# Reading an antibody interface on a nucleotidyltransferase domain

How does an antibody hold a surface that mixes aromatic rings, exposed backbone and negative charge? Rings favor close packing, backbone groups need hydrogen-bond partners when water is displaced, and acids suit positive neighbors. This site on a bacterial nucleotidyltransferase domain-containing protein presents all three, spread over a helix, a strand and loops.

Target sequence: MLLHSPALNHATPSSEAVETLEEAVRRLVQHLAPERIYLFGSLSRAEATPDSDIDLLVIVSESSLPRHRREALAYQSLWGMTAPIDVIVMTREEFQRGQQVSTSLPSTVIREGILLYERSKNG

Starting antibody Fv: VH: QVQLQESGPGLVKPSQTLSLTCSFSGFSISEKRTIVGWIRQPSGKGLEWLAHINYKDYEFYNPSLKSRLTISKDTSKNQVSLKITSVTAADTAVYFCARSLSGRNYVESWGQGTLVTVSS VL: DIQMTQSTSSLSASVGDRVTITCRASQSVGKNLNWYQQKPGKAVKLLIYWASKLYSGVPSRFSGSGSGTDYTLTISSLQQEDFATYFCQQSKSLPITFGQGTKLEIK

Modelled complex:
Amino acid sequence: MLLHSPALNHATPSSEAVETLEEAVRRLVQHLAPERIYLFGSLSRAEATPDSDIDLLVIVSESSLPRHRREALAYQSLWGMTAPIDVIVMTREEFQRGQQVSTSLPSTVIREGILLYERSKNG
Amino acid sequence: QVQLQESGPGLVKPSQTLSLTCSFSGFSISEKRTIVGWIRQPSGKGLEWLAHINYKDYEFYNPSLKSRLTISKDTSKNQVSLKITSVTAADTAVYFCARSLSGRNYVESWGQGTLVTVSS
Amino acid sequence: DIQMTQSTSSLSASVGDRVTITCRASQSVGKNLNWYQQKPGKAVKLLIYWASKLYSGVPSRFSGSGSGTDYTLTISSLQQEDFATYFCQQSKSLPITFGQGTKLEIK
């Protein structure tokens, strides 16, 4: 299941914004095989303006790549999107460790983020 | 007002390293979404994208040239630099600095270009 | 890599003519197609972005259209200052690639 969050339907985003999020998720799933993708930032808080970034957190099970290289791959997969998208890529372990600090991105995403994608166990 | 200006050596001998610098004003490379890069045009030929660097320090290179290219930025000087190693006559071109923003996928601002000639 | 082809390298027209310049991509580029104007001795200028959007400050006689692999730039009434070379460019995937250019010569 690529995109199934009903919260997007309640945040009154434009149909173009929903289509953009769906395409971004599709590309990230295809190229990074993530466990989860969260939306965070101003769009997740219903504070978005027409020029607001789309902020995505991608969680992968594990990676042999350093974080900078994982994120470079994510940015490459999103090349050509006509909306401003910022992506952060963490492993599951990095995400779990970050939740121990209340001001960290992982803790903020748990508190305010919108889950856009979660990998099916049957795949 | 956004301005970009290239500077380079003018003449470089074969096998040497070509170094180019883009100095710009009206924005900072550290501003969110900012992308600065290099495009070249050999005489009488089309445009060829070389490299980009963004505000998060992610570097993107044309695969056909990647082993010879290094892009870097100096935020305190508001500059972006490109090095091309082991130059040949095929590297003779006008070199343009270019600015874009992530998510827009077009070049909004170009420098005027600087000619670099590779000759013995 | 996505190849961009402008099959016409040079085109002659008169002031007041409607001119169409074509660009073909080797695979679909969707909205990620831009048009630029290059004049000798001047900086390259963006004309059209996202296939059909007119960039700020560009005269309304310029328009872009197309989708998939086939794109056009149209100048509805050619002016003296439109003598230039026009390039298409795709940004769907890296490496970013440009058409070879179409030189517009005014009779």

The structures and binding outcomes that follow all come from computation, and none has been measured. Residues are numbered sequentially along each chain, not by an antibody convention. Each round makes one change to the parent sequence, meaning the best design so far.

## Round 1: Light-chain Leu94

How does tyrosine in place of light-chain Leu94 stack up against the parent sequence on binding?

Prediction: Behind it.

Leu94, in CDR-L3, rests against the target's Trp79. The tyrosine variant yields no reliable pose, so its contacts are unknown. A larger, stiffer ring may fit poorly beside the tryptophan. Leucine stays.

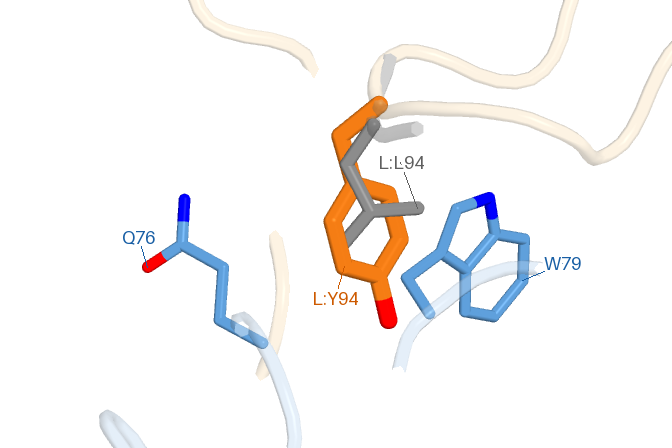
Tyrosine (orange) in place of light-chain Leu94 (gray), with the target's Gln76 and Trp79 in blue. Dashes in these pictures mark polar contacts in a single prediction; a bond that most other predictions lack is treated as absent in the text.

## Round 2: Light-chain Ser91

Would the antibody bind less well with valine in place of light-chain Ser91?

Prediction: Yes, less well.

This CDR-L3 serine hydrogen-bonds through its backbone to the target's Trp79. Valine has the same backbone groups, so its branched side chain is the likelier problem, though the variant cannot be placed confidently enough to tell. Serine is kept.

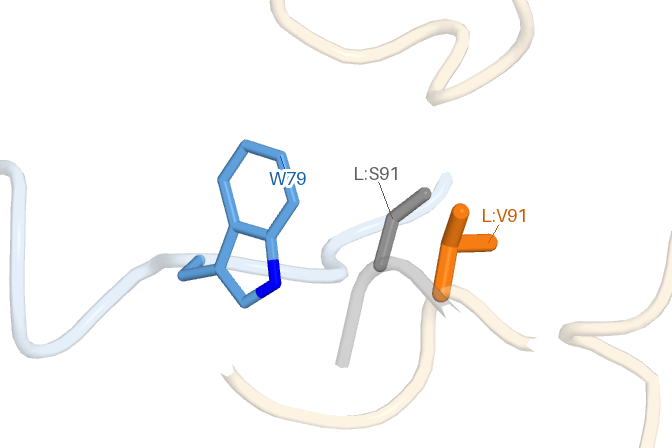
Valine in place of light-chain Ser91, with the target's Trp79.

## Round 3: Heavy-chain Ser102

You need a binder at least as good as the parent sequence. Does glutamine in place of heavy-chain Ser102 clear that bar?

Prediction: Yes, and surpasses it.

In CDR-H3, serine only grazes the target's Pro84. Glutamine lies against the target's Tyr75 and hydrogen-bonds to the backbone of its Ile85. The extra length probably lets one side chain engage both helix and strand. Gln102 joins the parent sequence.

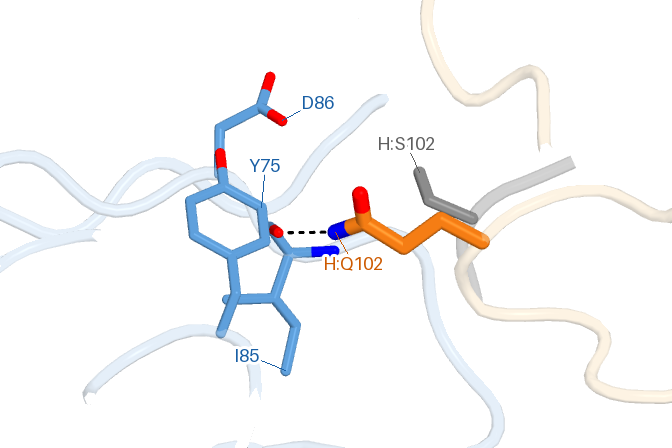
Glutamine in place of heavy-chain Ser102, with the target's Tyr75, Ile85 and Asp86.

## Round 4: Heavy-chain Gly103

Would you expect leucine in place of heavy-chain Gly103 to destabilize the complex?

Prediction: Yes, the complex is likely much less stable.

Gly103 brings CDR-H3 close enough for a backbone-to-backbone hydrogen bond with the target's Ala83. No trustworthy pose emerges with leucine. Glycine has no side chain, and such a close approach may leave no room for a large one. The change is dropped.

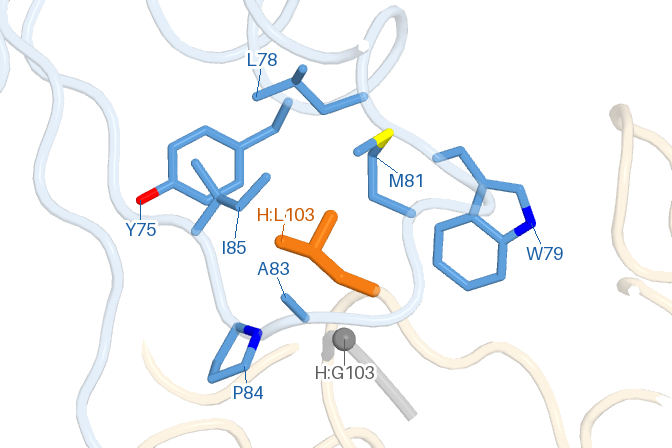
Leucine in place of heavy-chain Gly103, laid onto the parent's pose, with target residues including Tyr75, Trp79 and Ala83.

## Round 5: Heavy-chain Gly103

How does methionine in place of heavy-chain Gly103 compare with the parent sequence in affinity?

Prediction: It falls far short.

Methionine is unbranched and more flexible than leucine, yet it too leaves the pose uncertain. Both results suggest that the approach to the target's Ala83 depends on glycine's small size or its unusual backbone freedom. Glycine remains.

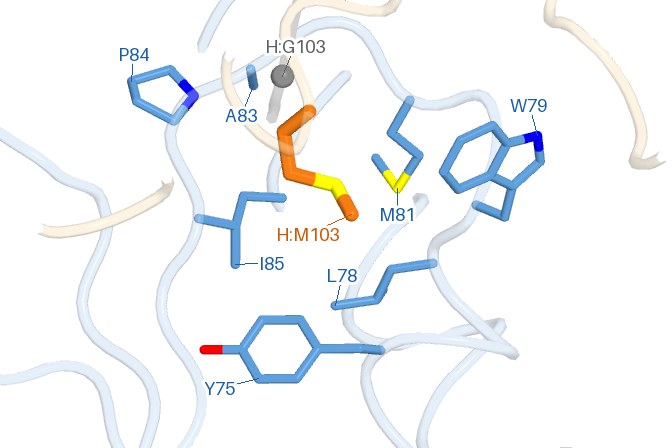
Methionine in place of heavy-chain Gly103, with target residues including Tyr75, Trp79 and Ala83.

## Round 6: Heavy-chain Arg33

Where does asparagine in place of heavy-chain Arg33 stand against the parent sequence on binding?

Prediction: Roughly level.

Arg33, in CDR-H1, leans on the target's Pro84, whereas asparagine hydrogen-bonds to the target's Asp53. Elsewhere, heavy-chain Gly103 loses its bond to the target's Ala83, and light-chain Lys31 loses its hydrogen bond and packing with the target's Thr82. The gain may offset the losses. Arginine stays.

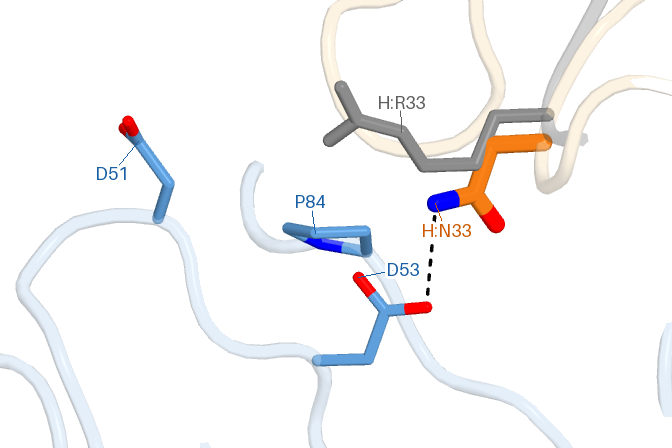
Asparagine in place of heavy-chain Arg33, with the target's Asp51, Asp53 and Pro84.

## Round 7: Light-chain Ser93

Would alanine in place of light-chain Ser93 make the antibody bind less well?

Prediction: No, it would bind about as well.

Either residue at this CDR-L3 position only brushes the target's Trp79, so the serine hydroxyl seems to add little. The bond between heavy-chain Gly103 and the target's Ala83 disappears again without evident cost. The parent sequence keeps serine.

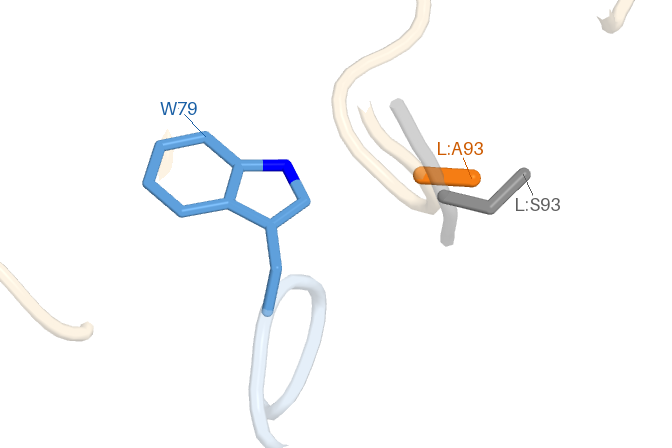
Alanine in place of light-chain Ser93, with the target's Trp79.

## Round 8: Light-chain Ser91

With the parent sequence as the bar, does arginine in place of light-chain Ser91 clear it?

Prediction: No, it misses by a wide margin.

In the current parent's model, Ser91 makes only glancing contact with the target's Trp79 and Gly80. Arginine gives no dependable pose. Together with valine, this suggests a space too tight for larger side chains, however light the existing contact. Serine stays.

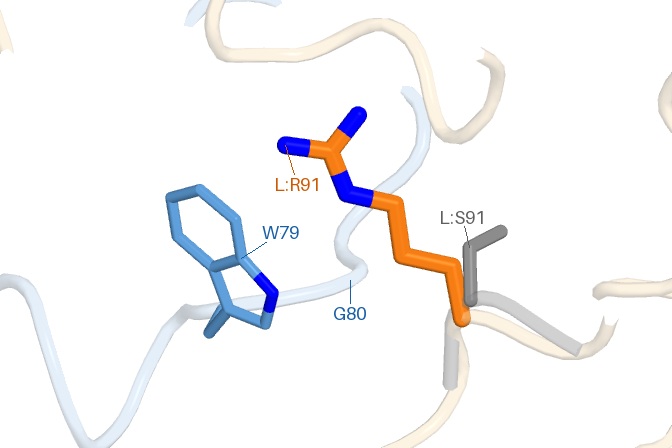
Arginine in place of light-chain Ser91, with the target's Trp79 and Gly80.

## Round 9: Heavy-chain Phe60

Would you expect valine in place of heavy-chain Phe60 to destabilize the complex?

Prediction: No, the complex is likely stabilized.

In the parent, this CDR-H2 phenylalanine meets the target's Gln76, while valine meets both Tyr75 and Gln76. Heavy-chain His52 also gains a hydrogen bond to that tyrosine. Heavy-chain Lys32 loses its salt bridge to the target's Asp86, and heavy-chain Lys56 and Gly103 lose hydrogen bonds to the target's Tyr75 and Ala83, respectively.

A smaller nonpolar side chain may let the loop settle against the helix well enough to outweigh those losses. Val60 is carried forward.

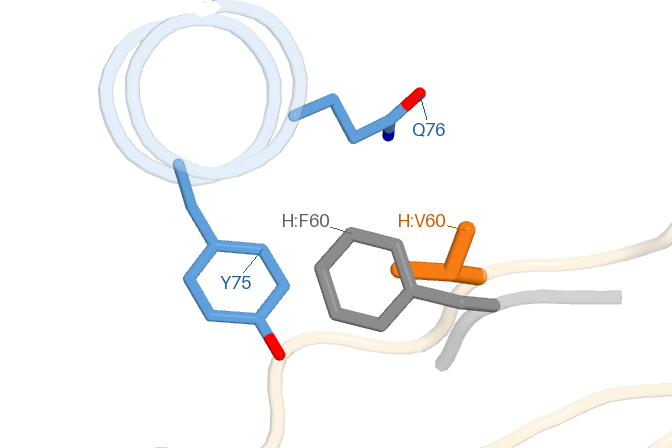
Valine in place of heavy-chain Phe60, with the target's Tyr75 and Gln76.

## Round 10: Light-chain Ser93

How does affinity with tyrosine in place of light-chain Ser93 compare with that of the parent sequence?

Prediction: It matches closely.

Despite its size, tyrosine skims the target's Trp79 just as serine does. Since alanine is also tolerated, this side chain probably points away from the interface. Serine is retained.

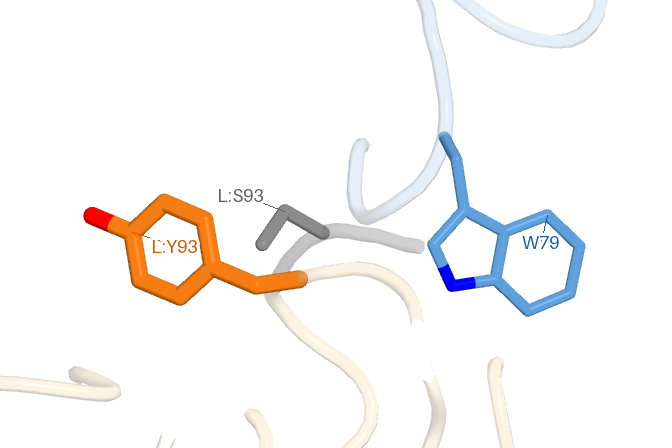
Tyrosine in place of light-chain Ser93, with the target's Trp79.

## Round 11: Heavy-chain Asn54

How does threonine in place of heavy-chain Asn54 stack up against the parent sequence?

Prediction: Ahead of it.

Both residues sit against the target's Tyr75 from CDR-H2, so the contacts do not explain the gain. Threonine's methyl group may suit the ring better than an amide does, or its branching may steady the loop. Thr54 enters the parent sequence.

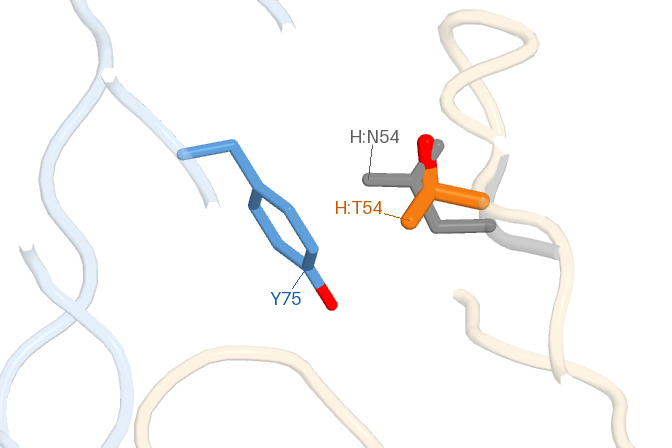
Threonine in place of heavy-chain Asn54, with the target's Tyr75.

## Round 12: Light-chain Ile96

Would binding be weaker with valine in place of light-chain Ile96?

Prediction: No, about the same.

Valine is one carbon smaller but preserves this CDR-L3 position's nonpolar contact with the target's Trp79. The extra carbon appears dispensable, although removing it brings no advantage. Isoleucine stays.

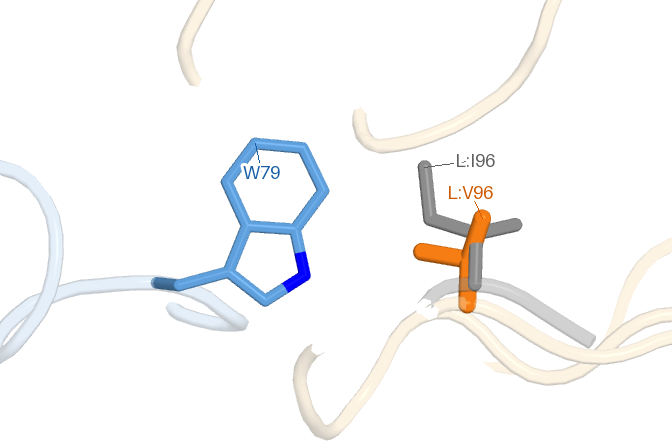
Valine in place of light-chain Ile96, with the target's Trp79.

## Round 13: Heavy-chain Asn105

Does arginine in place of heavy-chain Asn105 give a binder at least as good as the parent sequence?

Prediction: No, it falls far short.

Asn105, in CDR-H3, nestles against the target's Gly80 and hydrogen-bonds to the backbone there and at Met81. Arginine touches the target's Gly80 and Thr82 but forms neither bond. Light-chain Asn32 also loses its bond to that glycine, and light-chain Trp50 its packing against that threonine, although heavy-chain His52 gains packing with the target's Tyr75.

A short amide seems matched to this exposed backbone, and the long arginine may disturb its neighbors. Asparagine is kept.

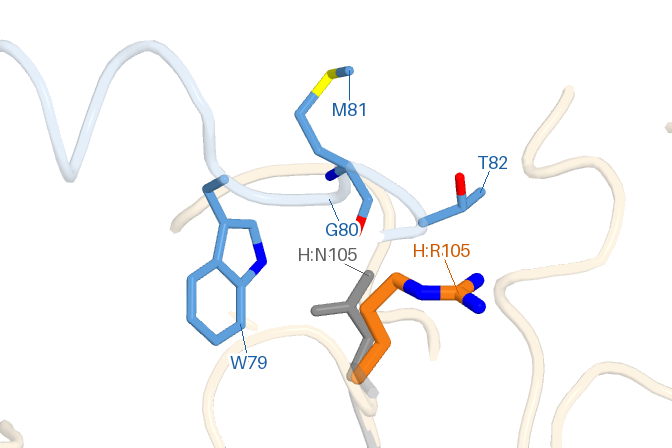
Arginine in place of heavy-chain Asn105, with the target's Trp79, Gly80, Met81 and Thr82.

## Round 14: Heavy-chain Val60

Would you expect isoleucine in place of heavy-chain Val60 to destabilize the complex?

Prediction: No, stability likely stays the same.

Both side chains contact the target's Tyr75 and Gln76. The position apparently accepts either branched aliphatic residue more readily than the original aromatic ring. Valine remains.

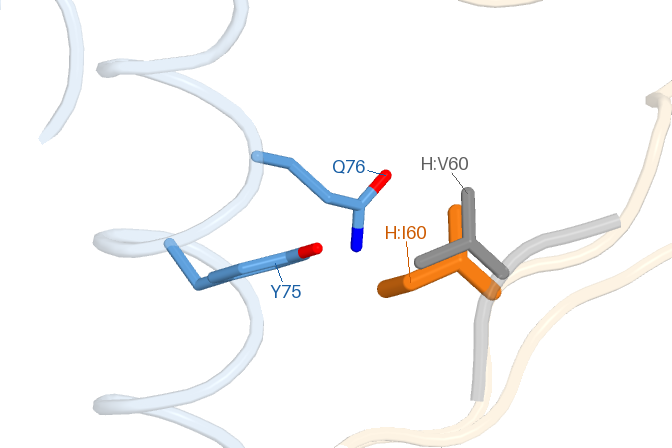
Isoleucine in place of heavy-chain Val60, with the target's Tyr75 and Gln76.

## Round 15: Heavy-chain Tyr58

How does asparagine in place of heavy-chain Tyr58 compare with the parent sequence in affinity?

Prediction: It falls far below it.

This CDR-H2 tyrosine stretches along the target's helix, covering His68, Glu71, Ala72 and Tyr75. Asparagine reaches only Tyr75. Losing that broad packing surface is the likely cause, and tyrosine stays.

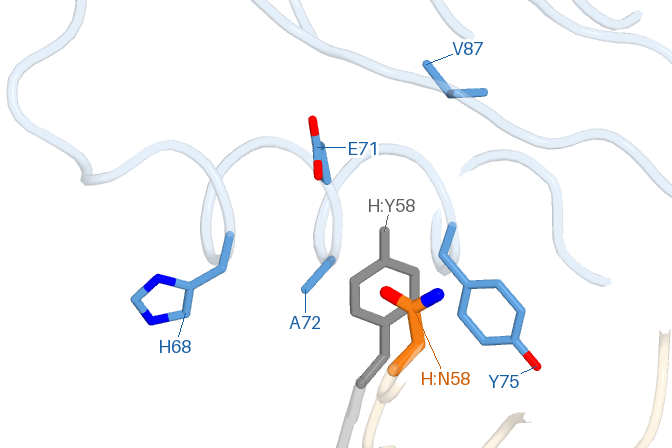
Asparagine in place of heavy-chain Tyr58, with the target's His68, Glu71, Ala72 and Tyr75.

## What this target wants

The best design combines heavy-chain Thr54, Val60 and Gln102 with the starting light chain. It is predicted to bind far better than the start, and its interface is modelled with confidence.

Final sequence: VH: QVQLQESGPGLVKPSQTLSLTCSFSGFSISEKRTIVGWIRQPSGKGLEWLAHITYKDYEVYNPSLKSRLTISKDTSKNQVSLKITSVTAADTAVYFCARSLQGRNYVESWGQGTLVTVSS VL: DIQMTQSTSSLSASVGDRVTITCRASQSVGKNLNWYQQKPGKAVKLLIYWASKLYSGVPSRFSGSGSGTDYTLTISSLQQEDFATYFCQQSKSLPITFGQGTKLEIK

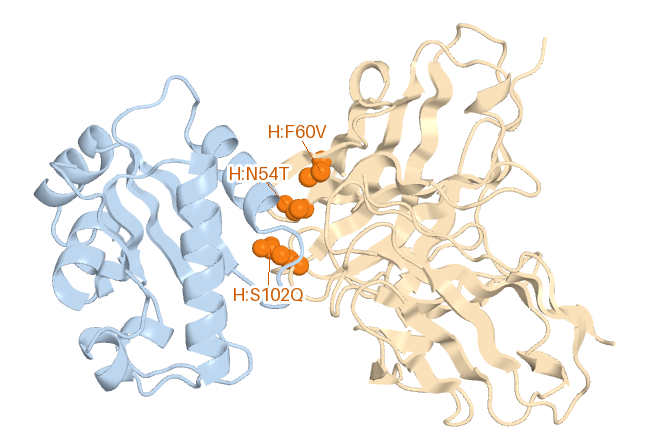
The whole final complex, with the target in pale blue, the antibody in pale orange and the side chains that differ from the start as orange spheres.

Along the target's helix around Tyr75, the predictions favor a broad aromatic ring at heavy-chain 58, threonine at heavy-chain 54, and valine or isoleucine at heavy-chain 60. For the target's exposed backbone, they favor amides of suitable reach: heavy-chain Gln102 for Ile85, and heavy-chain Asn105 for Gly80 and Met81.

Around the target's Trp79, they favor aliphatic packing from light-chain Leu94 and either isoleucine or valine at light-chain 96, while light-chain 93 is permissive. Heavy-chain Lys32, Arg33 and Lys56 meet the target's acidic patch at Asp53 and Asp86 in the final model, though asparagine serves about as well at position 33 when tried.

The predictions argue against adding bulk at heavy-chain Gly103 or light-chain Ser91, placing tyrosine at light-chain 94 or arginine at heavy-chain 105, and trading the ring of heavy-chain Tyr58 for a short polar side chain.